Minibinder mutations against a Caulobacteraceae DUF2239 family protein

Target sequence: MTEASYSLFEGHHRLAQGEMAALAAVARAALARDPNTSFRVFDDVTGERVDLAMTPAPRSVGRPKLGVVAKEVSLLPRHWEWLAAQQGGPSAALRRLVETARRDPATVRKDALNAAYRFVGDMAGDLAGFEEASRALFGDDRDGFLAHTQDWPVDVRGQALRMLGWA

Starting binder sequence: HLSEEEKEELREEKEELVEEVEEQLEEVEEAYENGDITRPEYYYLAFNLKWLKKEIQKTYNKLLAQ

Folding the sequences together gives this model.
Amino acid sequence: MTEASYSLFEGHHRLAQGEMAALAAVARAALARDPNTSFRVFDDVTGERVDLAMTPAPRSVGRPKLGVVAKEVSLLPRHWEWLAAQQGGPSAALRRLVETARRDPATVRKDALNAAYRFVGDMAGDLAGFEEASRALFGDDRDGFLAHTQDWPVDVRGQALRMLGWA
Amino acid sequence: HLSEEEKEELREEKEELVEEVEEQLEEVEEAYENGDITRPEYYYLAFNLKWLKKEIQKTYNKLLAQ
Repeated sequence: MTEASYSLFEGHHRLAQGEMAALAAVARAALARDPNTSFRVFDDVTGERVDLAMTPAPRSVGRPKLGVVAKEVSLLPRHWEWLAAQQGGPSAALRRLVETARRDPATVRKDALNAAYRFVGDMAGDLAGFEEASRALFGDDRDGFLAHTQDWPVDVRGQALRMLGWA
Repeated sequence: HLSEEEKEELREEKEELVEEVEEQLEEVEEAYENGDITRPEYYYLAFNLKWLKKEIQKTYNKLLAQ
């Protein structure tokens, strides 16, 4: 992933989309117009609400060392037995399974649904139709989502539709 | 090909995992009611737990159908 993409909201209106520095510029212009303006910023991929970085990020002290990180996991005895029999041993087998799972279209789709649900919960949780729209998201139901969000603010609905690939 | 004993073990594993997820869902709902988590956190956690429950049932039902 070479560049992160974010969306800047003032209330229910999307003021900008792009890199954080571009959003900061838009936010500064909006604050010059109305100093009481407040913003929400969302990661376009994860749906996570993030802080708007108004100042340049400090230079990191150096690039982290790339490589594996050891963590402890518990699996059933039959899982360990199977992993031990795989080419390269348990760690290599698990890495292959994880990379395969991460790229599986079903996993990619679930991640997109979850990201949209996070965004919608934050921005539309009090809007009429939210519970029905949420049920539609859980079922990957485009027609249900469209039917229950017709009266939502256009920029909020549009952001959710773009995240879901329903635009 | 699974024996009847192996099928019963899988059914028990499925029940244990589903019960564990349902307990976590109750904890999430209670945390939200008590104000311990935010509304977006509630929706995120509940979605993931319900999705996990669905995947457990799908996986084990497929194994039991062999």

The site on the DUF2239 protein is mostly helical, presenting Leu113, Tyr117, Phe130 and Phe138 among polar residues such as Lys110 and Asn114. The 66-residue binder meets it mainly with its second helix, while Glu13 on its first helix forms a salt bridge with target Arg78. All structures and binding outcomes here are computed, not measured. Mutations are always in the binder, and each design is made from and compared with the template, the best design up to that point.

Design 1 carries p.Asn48Ile, replacing a second-helix amide that hydrogen-bonds to target Lys110 and Asn114. The mutation is predicted to impair binding, and the complex cannot be modelled reliably. Isoleucine's side chain forms no hydrogen bonds, so it probably leaves these polar partners unsatisfied. Asn48 stays.

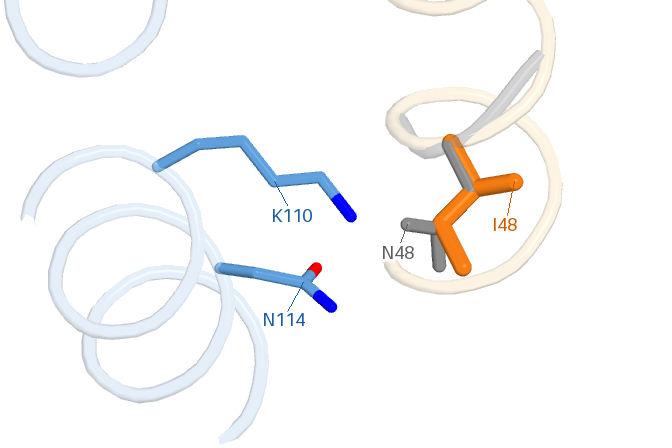
p.Asn48Ile near target Lys110 and Asn114, with the old side chain gray, the new one orange and target residues blue. Dashes in these pictures mark polar contacts in a single prediction; the description keeps to bonds found in a majority of the models.

Design 2 makes p.Phe47Arg at the neighboring position, where the ring rests against target Leu113, Asn114, Tyr117 and Phe138. Predicted affinity falls, with no dependable placement of the binder. A charged group is likely a poor substitute on this largely nonpolar patch, and Phe47 is retained.

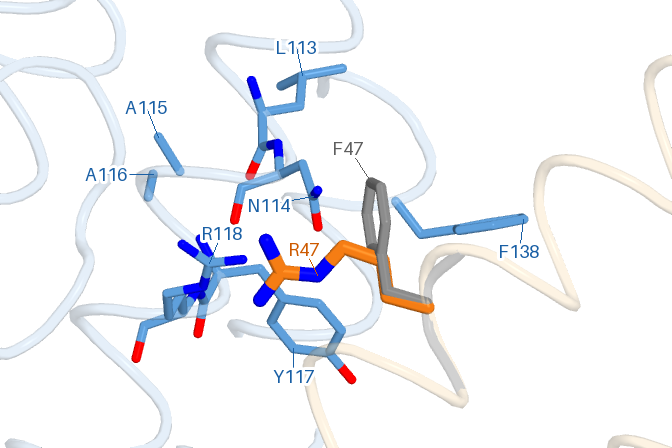
p.Phe47Arg overlaid on the template's pose, with target Leu113, Asn114, Tyr117 and Phe138.

Design 3 combines p.Leu10Gln, p.Asn48Phe and p.Lys54Trp. Leu10, on the first helix, grazes target Arg78, and Lys54, on the second, grazes target Phe138; Asn48 makes the hydrogen bonds already described. The set is predicted to impair binding and is dropped. The binding geometry becomes uncertain. Losing the amide at 48 is a plausible cause, given design 1, but the other mutations may contribute.

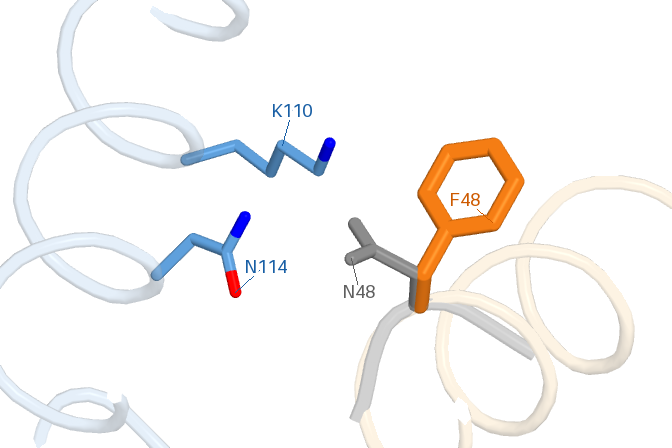
p.Asn48Phe overlaid on the template's pose, with target Lys110 and Asn114.

Design 4 introduces p.Lys54Gln alone, at that marginal contact with target Phe138. Predicted affinity is essentially unchanged, so the template stands. Glutamine brushes the same ring, suggesting that the lysine's charge matters little here.

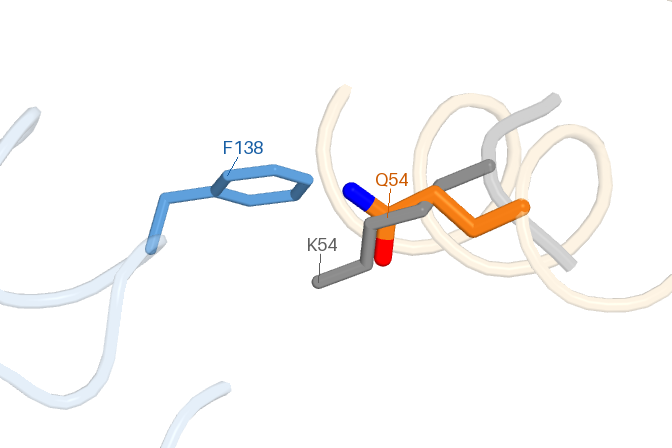
p.Lys54Gln beside target Phe138.

Design 5 brings together p.Tyr44Asp, p.Phe47Asp and p.Asn48Tyr. Tyr44 lies against target Asn114 and Arg118, next to the packing of Phe47 and the hydrogen bonds of Asn48. Predicted affinity drops, and none is kept. No convincing arrangement of the complex emerges. Swapping rings for short acids and an amide for a bulky ring probably disrupts the middle of the interface, though the effects cannot be separated.

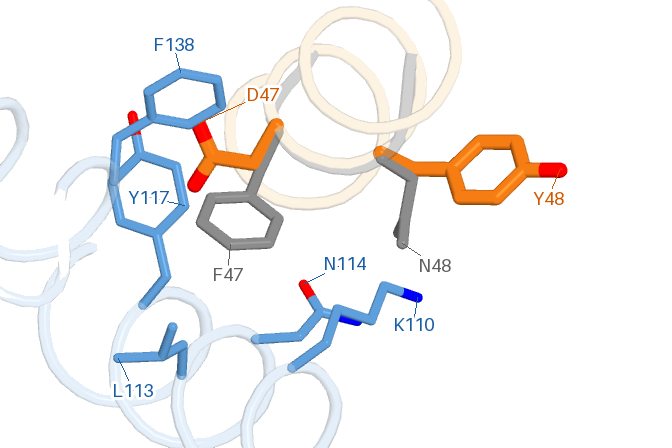
p.Asn48Tyr and p.Phe47Asp overlaid on the template's pose, with target Lys110, Leu113, Asn114, Tyr117 and Phe138.

Design 6 has p.Leu10Ile, where leucine only just reaches target Arg78. Predicted binding holds level, and the template keeps leucine. Isoleucine makes no lasting contact with the target, so the original touch seems dispensable.

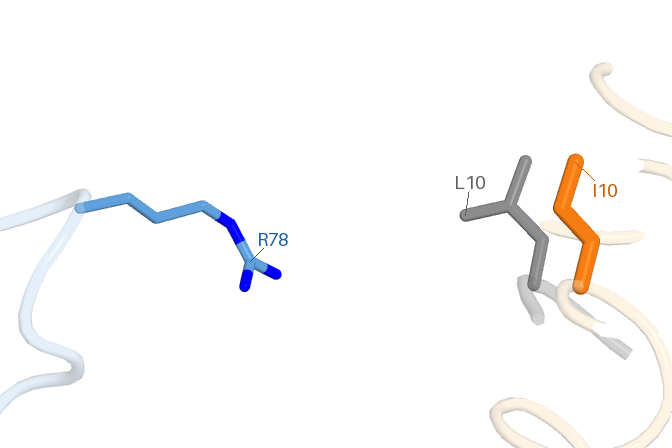
p.Leu10Ile near target Arg78.

Design 7 pairs p.Arg39His with p.Tyr44Gln. On the second helix, Arg39 lies against target Gly125, hydrogen-bonds to its backbone and forms a salt bridge with target Asp126; Tyr44 meets target Asn114 and Arg118. The pair is predicted to impair binding and is discarded. The binder's position is left in doubt. Histidine is shorter than arginine and usually neutral, while glutamine lacks a ring, so either could be responsible.

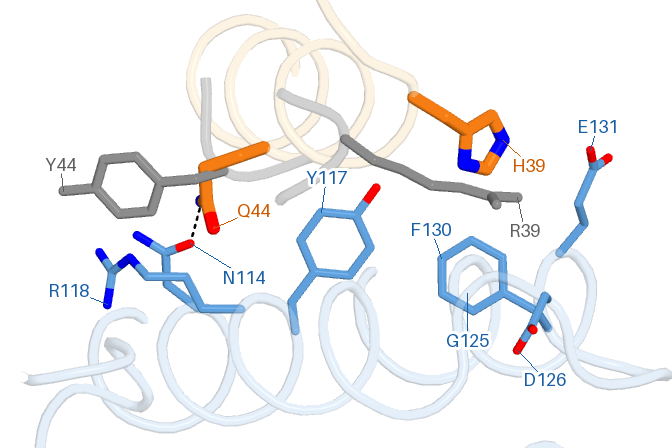
p.Tyr44Gln and p.Arg39His, with target Asn114, Tyr117, Arg118, Gly125 and Asp126.

Design 8 carries only p.Tyr44Phe, removing the hydroxyl from the ring that contacts target Asn114 and Arg118. Predicted affinity rises sharply, and this becomes the template. The binder shifts, and Phe44 now sits against target Asn114, Tyr117 and Phe138. Binder Pro40 leaves target Asp122 for Phe130, Glu131 and Ser134, while binder Arg39 gives up its packing on target Gly125 and its salt bridge with Asp126. Without a hydroxyl to accommodate, the ring can probably settle among the target's aromatic side chains, and the new fit apparently outweighs the lost salt bridge.

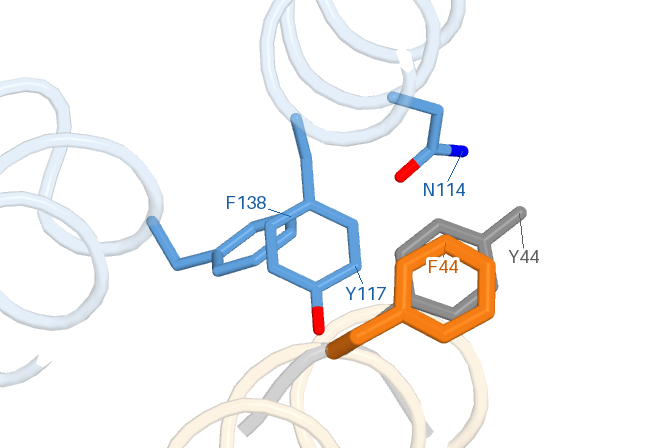
p.Tyr44Phe with target Asn114, Tyr117 and Phe138, the old binder overlaid on the new pose.

Design 9 combines p.Tyr42Ser and p.Trp51Phe on the second helix. Tyr42 has no regular partner on the target, whereas Trp51, in the shifted pose, leans on target Thr107 and Lys110. Together they are predicted to improve binding, and both enter the template. Phe51 contacts target Ala106 and Lys110, Ser42 makes no persistent contact, and binder Tyr43 loses touch with target Phe138. The smaller ring may fit better beside the alanine and the lysine's hydrocarbon stem, but an indirect effect of Ser42 cannot be excluded.

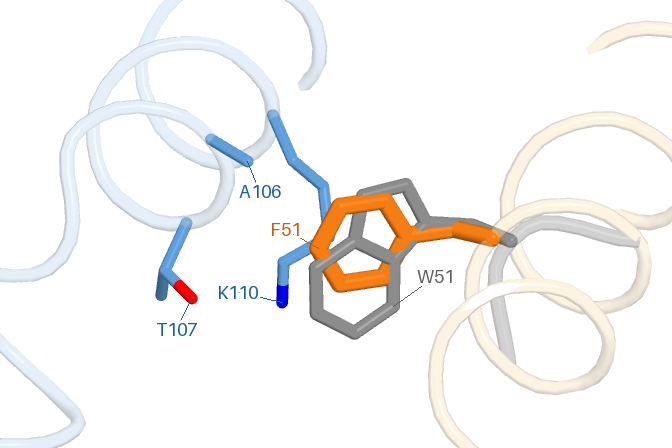
p.Trp51Phe with target Ala106, Thr107 and Lys110.

Design 10 makes p.Tyr32Asp on the first helix and p.Gln57Ile on the second, where neither original residue engages the target. Predicted affinity hardly moves, and the template is unaltered. The replacements also stay clear of the interface, which likely explains the tolerance.

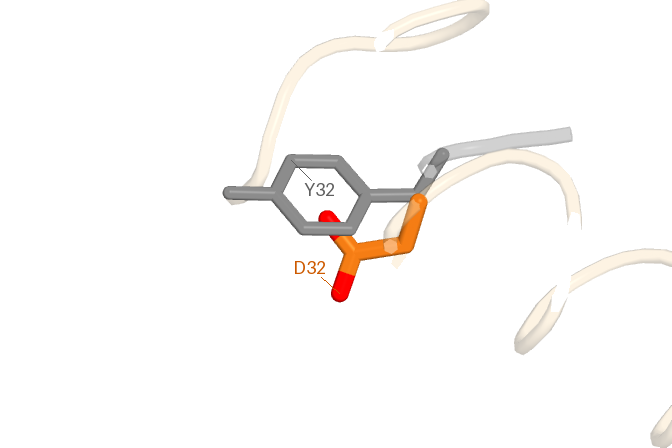
p.Tyr32Asp, with no target residue close enough to draw.

Design 11 joins p.Glu29Asp on the first helix to the reversions p.Ser42Tyr and p.Phe51Trp. Of the outgoing residues, only Phe51 consistently touches the target, at Ala106 and Lys110. Predicted affinity falls steeply, so all are rejected. Trp51 keeps target Lys110 but misses Ala106, and Asp29 and Tyr42 gain no partners. The direction agrees with design 9, but the contacts hardly explain the size of the loss. Aspartate favors helices less than glutamate does and may add to it.

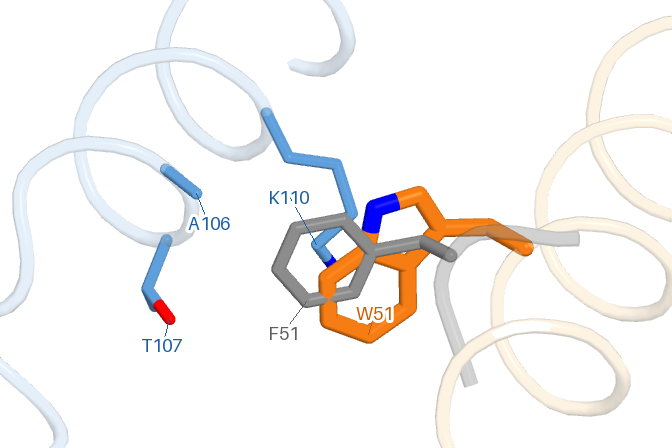
p.Phe51Trp with target Ala106, Thr107 and Lys110.

Design 12 comprises p.Glu8Gln on the first helix, with p.Glu41Gln and p.Thr59Val on the second. Glu41 skims target Tyr117, and the other two sit off the interface. Binding is predicted to stay much the same, and the set is not adopted. Gln41 forms a backbone hydrogen bond with target Tyr117, while Gln8 and Val59 remain unengaged. An added hydrogen bond need not bring a net gain, perhaps because it only replaces one to water.

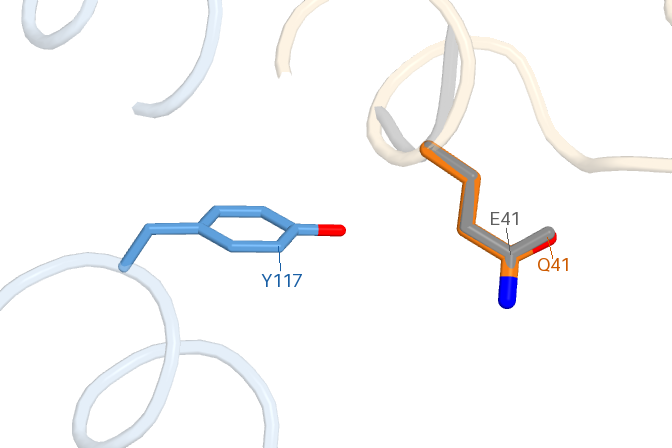
p.Glu41Gln beside target Tyr117.

Design 13 carries p.Glu5Ala near the binder's N-terminus, where glutamate has no stable target contact. Predicted affinity is about the same, and Glu5 remains. Alanine makes no such contact either, and both residues suit a helix.

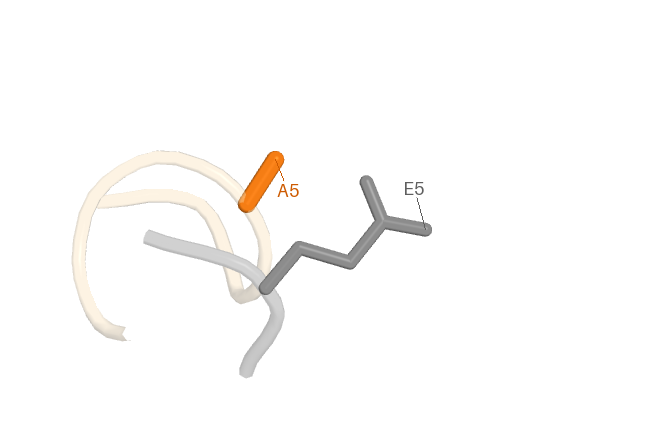
p.Glu5Ala, with no target residue within drawing range.

Design 14 combines p.Glu8Gln and p.Tyr32Asp with p.Leu52Glu on the second helix. None of the replaced residues makes sustained contact with the target. The combination is predicted to improve binding and becomes the template. The new side chains also lie outside the interface, so contacts do not explain the gain. The first two mutations appeared separately in designs with level predictions, which hints at Glu52, but it is never tested alone. An effect on the binder's fold or charge distribution is possible.

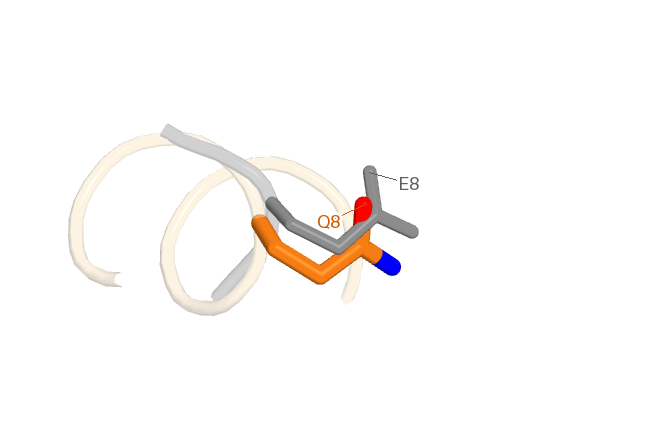
p.Glu8Gln, with the old binder overlaid on the new pose and no target residue near enough to draw.

Design 15 pairs p.Asn34Ser on the first helix with p.Lys50Asn on the second. Lys50 met target Phe138 in the starting binder, but neither residue holds a target contact in the current template. Predicted affinity stays level, and neither mutation is carried forward. Both replacements are polar and unengaged, probably suiting positions open to solvent.

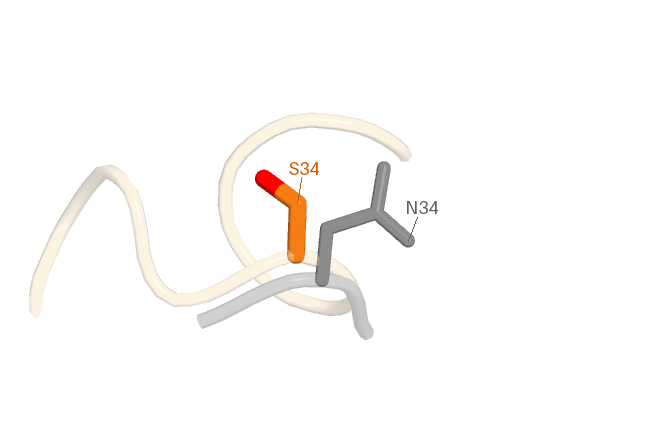
p.Asn34Ser, with no target residue close enough to show.

Design 16 makes p.Tyr43Phe, p.Phe44Met and p.Phe47His. Tyr43 lies along target Ser134 and Arg135, Phe44 against target Asn114, Tyr117 and Phe138, and Phe47 against target Lys110, Leu113 and Phe138. These mutations are predicted to impair binding severely, and the template is retained. The model no longer yields a trustworthy complex. Flexible methionine and polar histidine may cover the nonpolar patch poorly, and the Tyr43 hydroxyl may matter too, but no single cause is isolated.

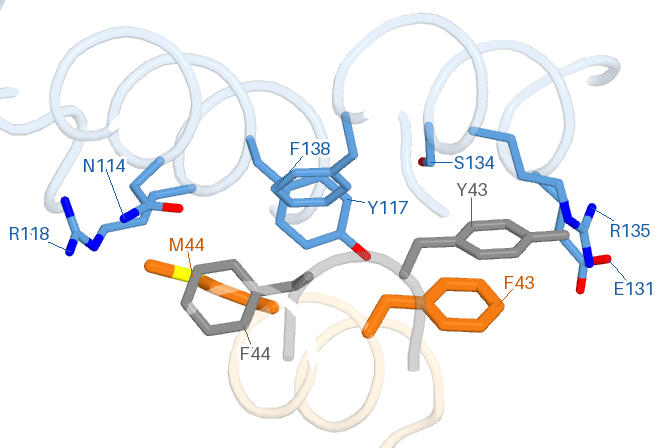
p.Phe44Met and p.Tyr43Phe, with target Asn114, Tyr117, Ser134, Arg135 and Phe138.

The best overall is design 14, with a confidently modelled interface and a predicted affinity far above that of the starting binder. It carries p.Glu8Gln, p.Tyr32Asp, p.Tyr42Ser, p.Tyr44Phe, p.Trp51Phe and p.Leu52Glu.

Final binder sequence: HLSEEEKQELREEKEELVEEVEEQLEEVEEADENGDITRPESYFLAFNLKFEKKEIQKTYNKLLAQ

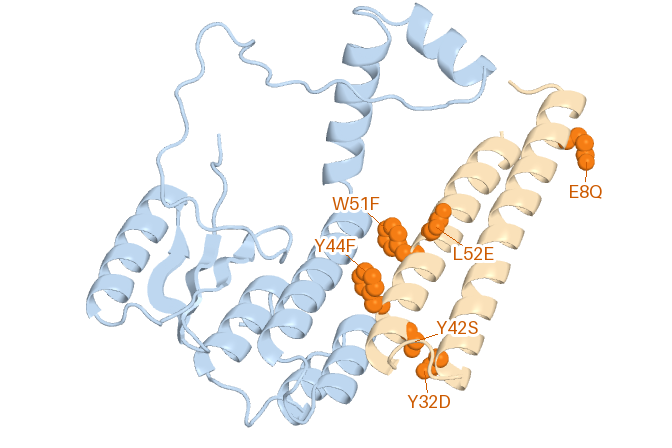
The final complex, with the target pale blue, the binder pale orange and side chains that differ from the start as orange spheres.

The predictions favor a binder helix that presents phenylalanines at 44 and 47 to target Leu113, Tyr117 and Phe138, with Asn48 hydrogen-bonding to target Asn114. Phenylalanine also appears preferable to tryptophan at 51, beside target Ala106 and Lys110, although that comparison always includes a change at 42. Binder Pro40 covers target Tyr117, Phe130, Glu131 and Ser134, and binder Tyr43 lines target Ser134 and Arg135. At the edges, binder Arg39 rests on target Glu131, and binder Glu13 keeps its salt bridge with target Arg78; none of these four supporting positions is tested alone.

The predictions argue against a tyrosine hydroxyl at 44, charged or polar replacements for the central rings, and hydrophobic side chains at 48, with the clearest evidence from p.Tyr44Phe, p.Phe47Arg and p.Asn48Ile. Peripheral positions such as 5, 10 and 54 tolerate modest substitutions, though changes outside the interface can still move predicted affinity.